Editing a nanobody against the ParE toxin

The target was ParE, the toxin of the type II toxin-antitoxin system parDE from Eubacteriales. The site lay mainly on helices, with a short stretch of strand, and mixed hydrophobic side chains with acidic ones.

Target sequence: MYKVEVSPAANGILEEYALRCLSDNGEECALRLLDSYDQKISFLESEPLIGCARLRYVPSKYRVLNFWPHLWFVFQIKESENCVKIDYIIDDRQNYGAFLR

Starting nanobody sequence: QVQLVETGGGLVQPGGSLRLSCTASGFPFSIFYSYWVRQAPGKGLEWLSEISRGEGTTSYADSVKGRFTISRDNAKNTLYLQMNSLQPDDTAVYFCAKSLGRSSGPLGTYTYWGQGTQVTVSS

In silico complex, binder last:
Amino acid sequence: MYKVEVSPAANGILEEYALRCLSDNGEECALRLLDSYDQKISFLESEPLIGCARLRYVPSKYRVLNFWPHLWFVFQIKESENCVKIDYIIDDRQNYGAFLR
Amino acid sequence: QVQLVETGGGLVQPGGSLRLSCTASGFPFSIFYSYWVRQAPGKGLEWLSEISRGEGTTSYADSVKGRFTISRDNAKNTLYLQMNSLQPDDTAVYFCAKSLGRSSGPLGTYTYWGQGTQVTVSS
Repeated sequence: MYKVEVSPAANGILEEYALRCLSDNGEECALRLLDSYDQKISFLESEPLIGCARLRYVPSKYRVLNFWPHLWFVFQIKESENCVKIDYIIDDRQNYGAFLR
Repeated sequence: QVQLVETGGGLVQPGGSLRLSCTASGFPFSIFYSYWVRQAPGKGLEWLSEISRGEGTTSYADSVKGRFTISRDNAKNTLYLQMNSLQPDDTAVYFCAKSLGRSSGPLGTYTYWGQGTQVTVSS
């Protein structure tokens, strides 16, 4: 099993979207978003190499995984540490390439 | 903003029981993972227990398993820790903490912390 570490930046984006979902669509929306997030964290713990997708303007060192409509984990696998590092969460409707290197 | 306030600490004799409460304000309690953590005098932070959001799956550190029980009441925005069979080495400041997302990393993912409540176990 891989250890999954989530950056402060990614945690901040998750909170922003969860709070917006709660405010706009109620508690059930926020819980479903967070449940989808948790399911994909569990997937990364067990099988982080499967189901890799690509997005434009994401540097090649990163992998991406969709966990909610328009929202993607941007992550690296550090095999020497047995660790998945989620550096960012991005919204594919925004100019996310501007803050990815 | 989110505030967490712990209550229920105090002085208790060995073998006794206490029930700690942590009341949250500013945010629906049910969308967070919730935790109890303690710091004994002169020592670092020790994770004790976790309750997940939603259905409320619980887990415990070996040092407290069987003696402590985490629970919550989402309608009251309150987290509880029932502590039984208390011993002098349970003396510590007890904190509640919360996070939105699950992470398998160490203690560094907690977003919100309370100010703590003192528990002293002494004859």

Every structure and change in binding here was predicted, not measured. Each trial edited the running best, initially the starting nanobody, whose numbering is sequential and follows no antibody scheme.

Trial 1 introduced p.Ser30Thr, and the predicted verdict for binding was no real change. In CDR1, serine hydrogen-bonded to target Glu27. Threonine kept the hydroxyl and the bond and added packing against that glutamate, without evident benefit. Serine stayed.

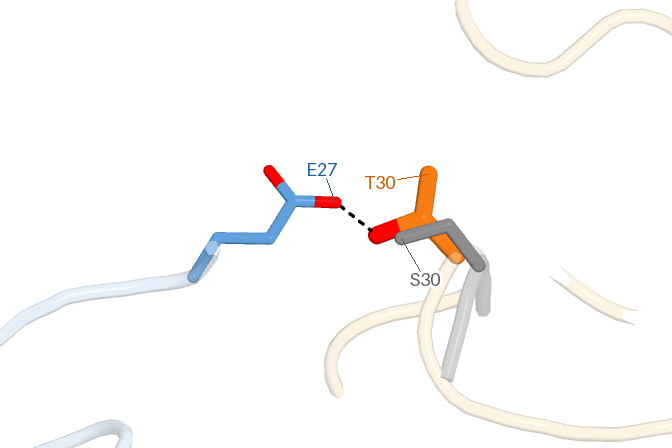
The p.Ser30Thr edit beside target Glu27, with the old side chain gray, the new one orange and the target blue. Throughout, dashed lines are the polar contacts of just the one model drawn; the text goes by what most predictions agree on, which may be fewer bonds.

After p.Ser30His + p.Ile31Phe + p.Arg102Phe in trial 2, the modelled binder held on more loosely than the running best. His30 still bonded to target Glu27, and Phe31 spread from target Leu31 onto Leu22, Glu27, Ala30 and Leu34. In CDR3, Phe102 traded arginine's hydrogen bond to target Ser42 and salt bridge to Glu45 for packing against target Val4, Val6, Tyr37 and Ile41. The binder shifted and its Pro28 left target Leu22, suggesting that the added bulk fitted poorly. No edit was kept.

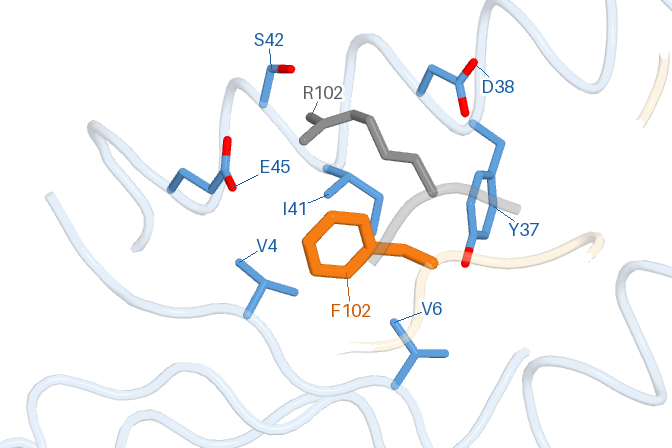
The p.Arg102Phe edit with target Val4, Val6, Tyr37, Ile41 and Glu45.

Predicted binding under p.Gly54Phe, trial 3, was impaired. Neither residue made lasting contact with the target from this CDR2 position, so contacts did not explain the loss. Glycine, which stayed, may have allowed a loop shape that phenylalanine disfavored.

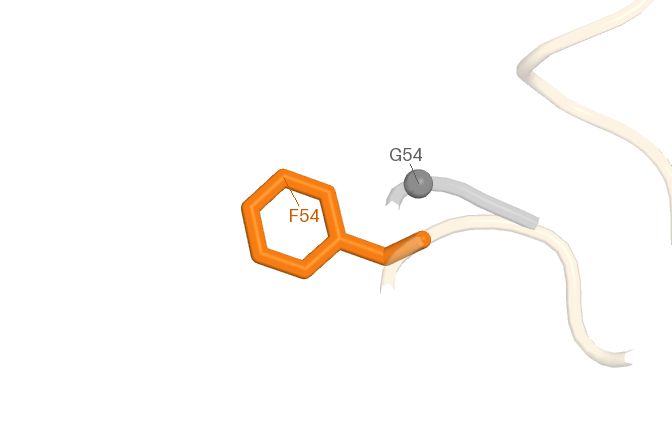
The p.Gly54Phe edit, with no target residue near enough to draw.

With p.Arg102His in trial 4, the computed verdict was essentially no change. The shorter histidine lost the links to target Ser42 and Glu45 and only grazed Asp38, while binder Leu100 gained target Leu14. Arginine stayed, although its salt bridge appeared dispensable.

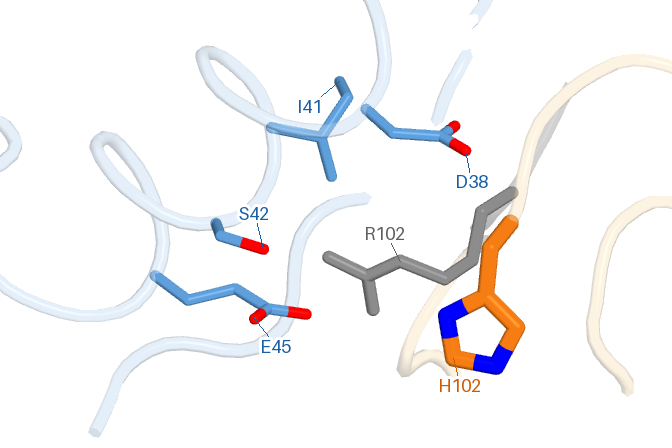
The p.Arg102His edit with target Asp38, Ile41, Ser42 and Glu45.

After p.Tyr33Met in trial 5, the binder was predicted to hold about as tightly as the running best. Without the hydroxyl, this CDR1 residue lost its hydrogen bond to target Asp38, and binder Arg53 lost its bond to the backbone of target Leu34. Such bonds can be worth little when water can replace them. The edit was not kept.

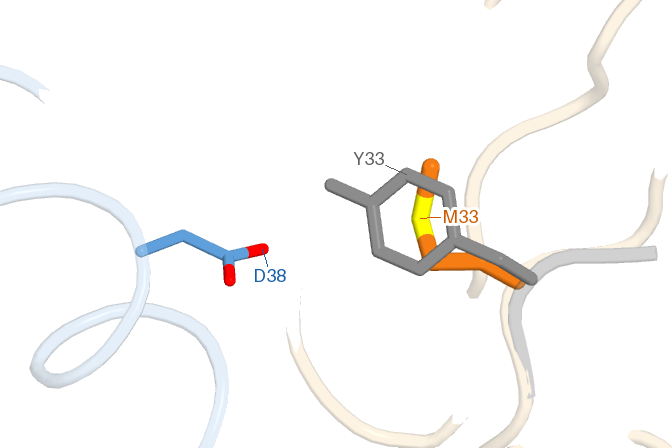
The p.Tyr33Met edit beside target Asp38.

Predicted binding under p.Ile31Phe + p.Tyr33Asp + p.Ser103Arg, trial 6, was severely impaired. The original residues had contacted target Leu31, Asp38 and the Val4 backbone, respectively, but the variant could not be placed reliably, leaving its contacts unknown. Repulsion between the new aspartate and target Asp38 was one possibility. All three edits were dropped.

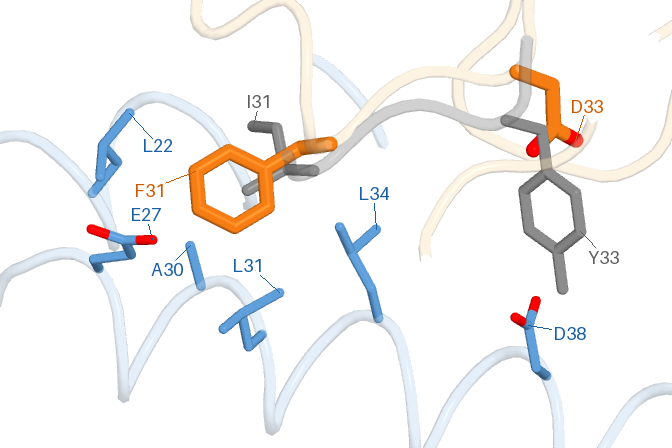
The p.Ile31Phe + p.Tyr33Asp edits with target Leu22, Leu31, Leu34 and Asp38.

Trial 7 introduced p.Ser30Ala + p.Arg102Tyr + p.Gly105Lys, and the predicted verdict was no appreciable change. Alanine gave up the hydrogen bond to target Glu27, and Lys105 found no steady partner. Tyr102 lay against target Val4, Val6, Tyr37 and Ile41 and hydrogen-bonded to Glu45, while binder Ser104 lost its bond to the target strand. Gains and losses may have cancelled, and the starting design remained the running best.

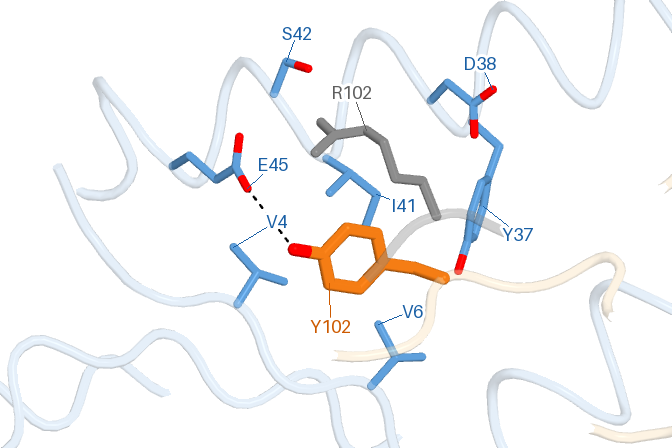
The p.Arg102Tyr edit with target Val4, Val6, Tyr37, Ile41 and Glu45.

After p.Ile31Phe + p.Ser103Asp in trial 8, the computed hold was looser than that of the running best. Phe31 again covered more of the target, from Leu22 to Leu34, while Asp103 lost serine's hydrogen bond to the target Val4 backbone. Ring bulk, the lost bond or negative charge near an acidic surface could each have been responsible. Both edits were discarded.

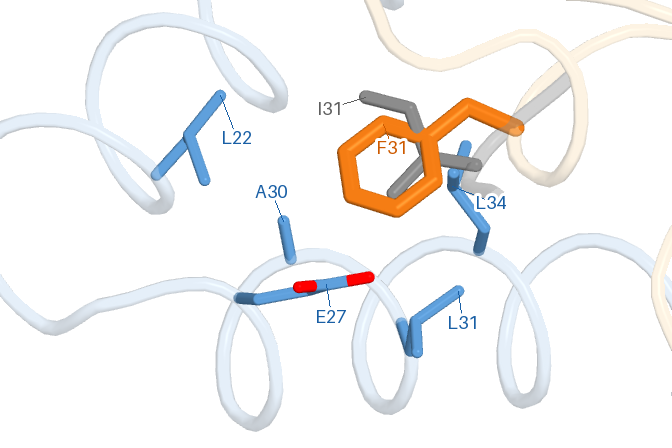
The p.Ile31Phe edit with target Leu22, Glu27, Ala30, Leu31 and Leu34.

Predicted binding under p.Phe32Tyr + p.Ser104Gln, trial 9, was improved. In CDR1, Phe32 had lacked a steady partner, whereas tyrosine, with its added hydroxyl, hydrogen-bonded to target Glu15. In CDR3, Gln104 exchanged serine's bond to the target Val4 backbone for packing against Val6, and binder Leu100 gained target Leu14. The new hydrogen bond was a plausible cause, but neither edit was tested alone. Both entered the running best.

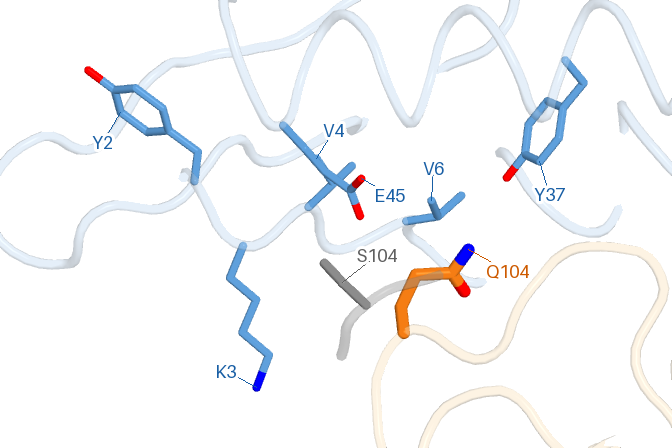
The p.Ser104Gln edit with target Lys3, Val4, Val6, Tyr37 and Glu45.

With p.Ile31Met + p.Tyr32Leu in trial 10, the predicted verdict was impairment. Methionine kept isoleucine's contacts, by now target Ala30, Leu31 and Leu34, and added Leu22. Leucine at binder position 32 could not hydrogen-bond to target Glu15, which suggested that tyrosine's bond had mattered. Neither edit was kept.

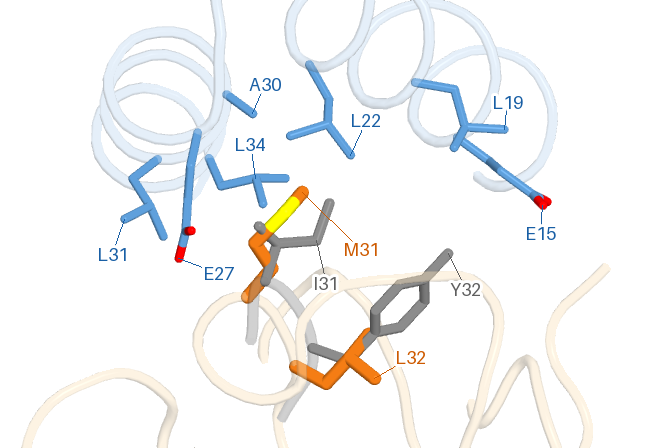
The p.Ile31Met + p.Tyr32Leu edits with target Glu15, Leu22, Ala30, Leu31 and Leu34.

After p.Leu100Ile in trial 11, the modelled binder held on more tightly than the running best. This CDR3 leucine had rested against target Leu14, Glu15 and Leu34, and isoleucine reached Asn11 and Ala18 as well. Binder Lys98 gained a salt bridge to target Glu15, although binder Arg53 lost one to target Asp35. Since the isomers are the same size, branching nearer the backbone probably fitted the helical surface better. The edit was carried forward.

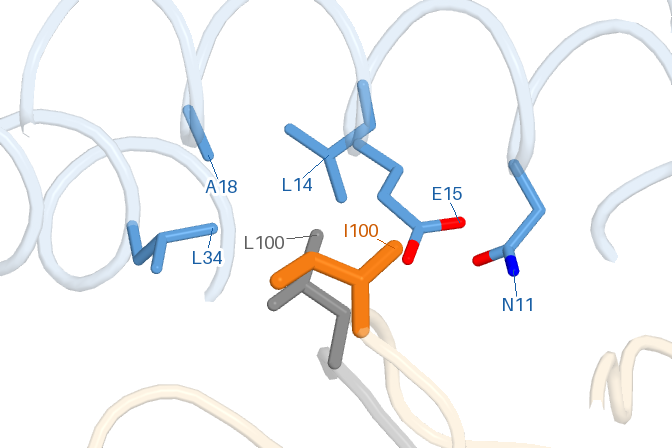
The p.Leu100Ile edit with target Asn11, Leu14, Glu15, Ala18 and Leu34.

Computed binding under p.Tyr32Asn + p.Gly101Met + p.Arg102Val, trial 12, was greatly impaired. The short Asn32 no longer reached target Glu15, and Val102 lost the salt bridge to target Glu45. Met101 touched target Val6 but lacked glycine's backbone hydrogen bond to target Asn11. Because losing Arg102 had been tolerated earlier, positions 32 and 101 were the likelier culprits. The set was dropped.

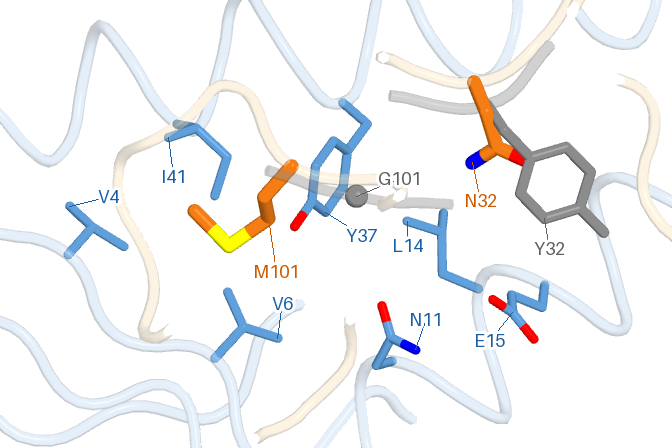
The p.Tyr32Asn + p.Gly101Met edits with target Val6, Asn11, Glu15 and Tyr37.

Trial 13 introduced p.Ile31Leu + p.Ser103Val + p.Leu107Ile, and the predicted verdict was improvement. In the running best, binder Ile31 touched target Leu31 and Leu34, and leucine added Ala30. Positions 103 and 107 had no steady target contact before or after, and binder Tyr33 let go of target Asp38. A better hydrophobic fit or an indirect effect on CDR3 shape might have helped. All three edits were carried forward.

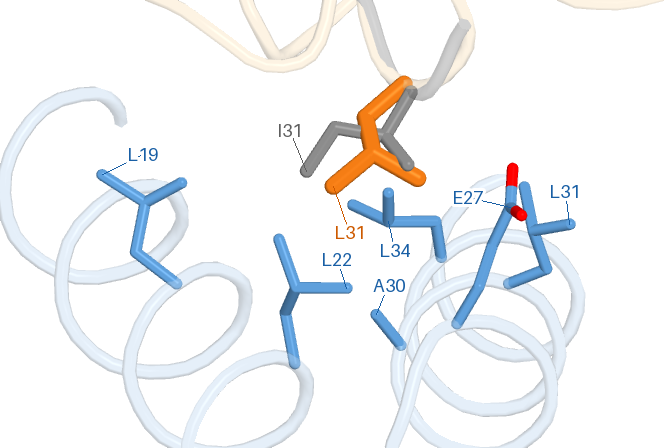
The p.Ile31Leu edit with target Leu22, Ala30, Leu31 and Leu34.

After p.Leu31Val + p.Gly101Glu in trial 14, the binder was expected to hold far more loosely than the running best. The smaller valine reached only target Leu31. Glu101 contacted target Val6 and Tyr37 but lost the backbone bond to Asn11, and binder Ile100 slipped off target Asn11 and Ala18. As with methionine, a side chain at 101 may have displaced the loop. Neither edit was kept.

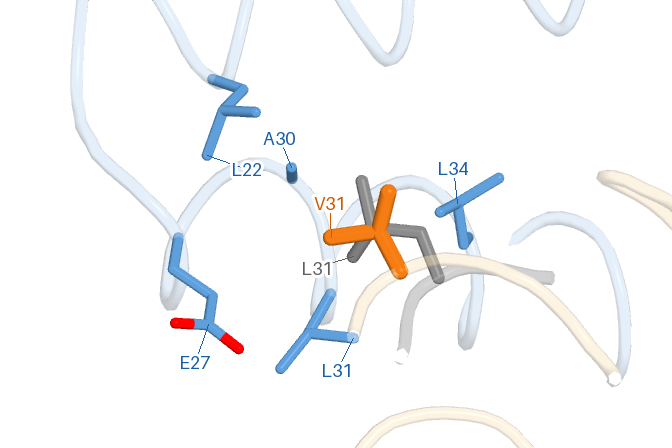
The p.Leu31Val edit with target Ala30, Leu31 and Leu34.

Predicted binding under p.Ile100Leu + p.Gln104Ser, trial 15, was sharply impaired. Both edits restored starting residues. Serine kept the hydrogen bonds that glutamine by then made to the target Val4 backbone and Glu45, but leucine lost target Asn11 and Ala18. Binder Lys98 and Gly101 also lost their links to target Glu15 and Asn11, respectively. Together with trial 11, this pointed mainly to position 100. Both reversions were discarded.

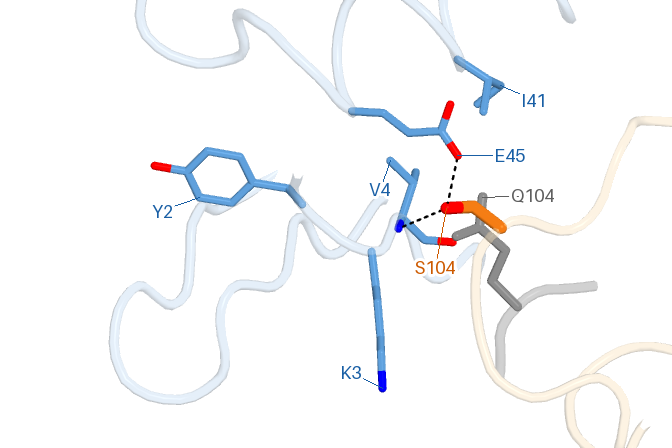
The p.Gln104Ser edit with target Tyr2, Lys3, Val4, Ile41 and Glu45.

With p.Lys98Asn in trial 16, the computed verdict was no meaningful change. The salt bridge from CDR3 to target Glu15 disappeared, but binder Tyr112 and Thr111 formed hydrogen bonds to target Glu15 and Asn11, respectively, perhaps compensating. Lysine stayed.

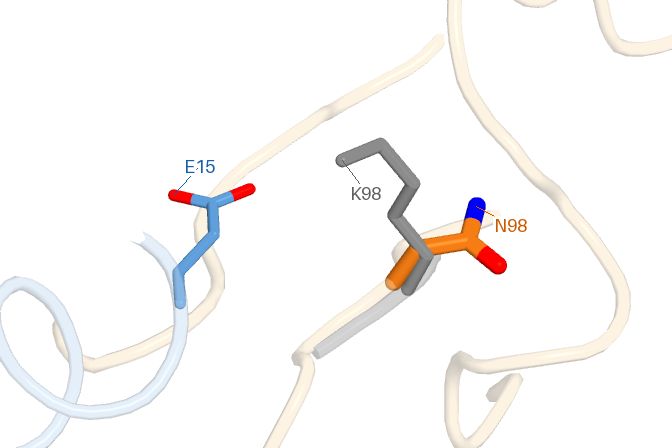
The p.Lys98Asn edit beside target Glu15.

The overall best was the design from trial 13, carrying p.Ile31Leu + p.Phe32Tyr + p.Leu100Ile + p.Ser103Val + p.Ser104Gln + p.Leu107Ile. It was predicted to bind far better than the start, with a confidently modelled interface.

Final sequence: QVQLVETGGGLVQPGGSLRLSCTASGFPFSLYYSYWVRQAPGKGLEWLSEISRGEGTTSYADSVKGRFTISRDNAKNTLYLQMNSLQPDDTAVYFCAKSIGRVQGPIGTYTYWGQGTQVTVSS

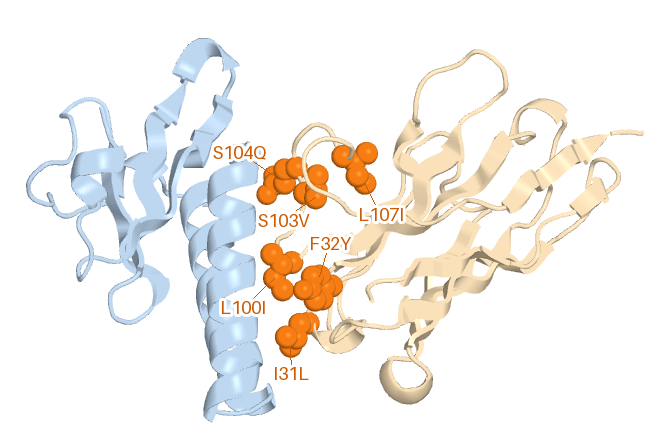
The final complex, with the target pale blue, the binder pale orange and the side chains that differ from the start as orange spheres.

For this target, the predictions favored well-fitted aliphatic side chains against the helices, with polar partners for target Asn11 and Glu15. The clearest preference was isoleucine at binder position 100, against target Leu14, Ala18 and Leu34. Combined edits also supported leucine at 31 facing target Ala30, Leu31 and Leu34, tyrosine at 32 bonding to target Glu15, and glycine at 101 offering its backbone to target Asn11. Binder Gln104 met the target strand, though its own contribution was uncertain, while the polar contacts of binder Tyr33, Lys98 and Arg102 were individually replaceable.

The predictions disfavored phenylalanine at binder position 54 and every combination with phenylalanine at 31, a replacement for Tyr32, a side chain at 101 or a charge at 103. Touching more of the target did not by itself mean better predicted binding.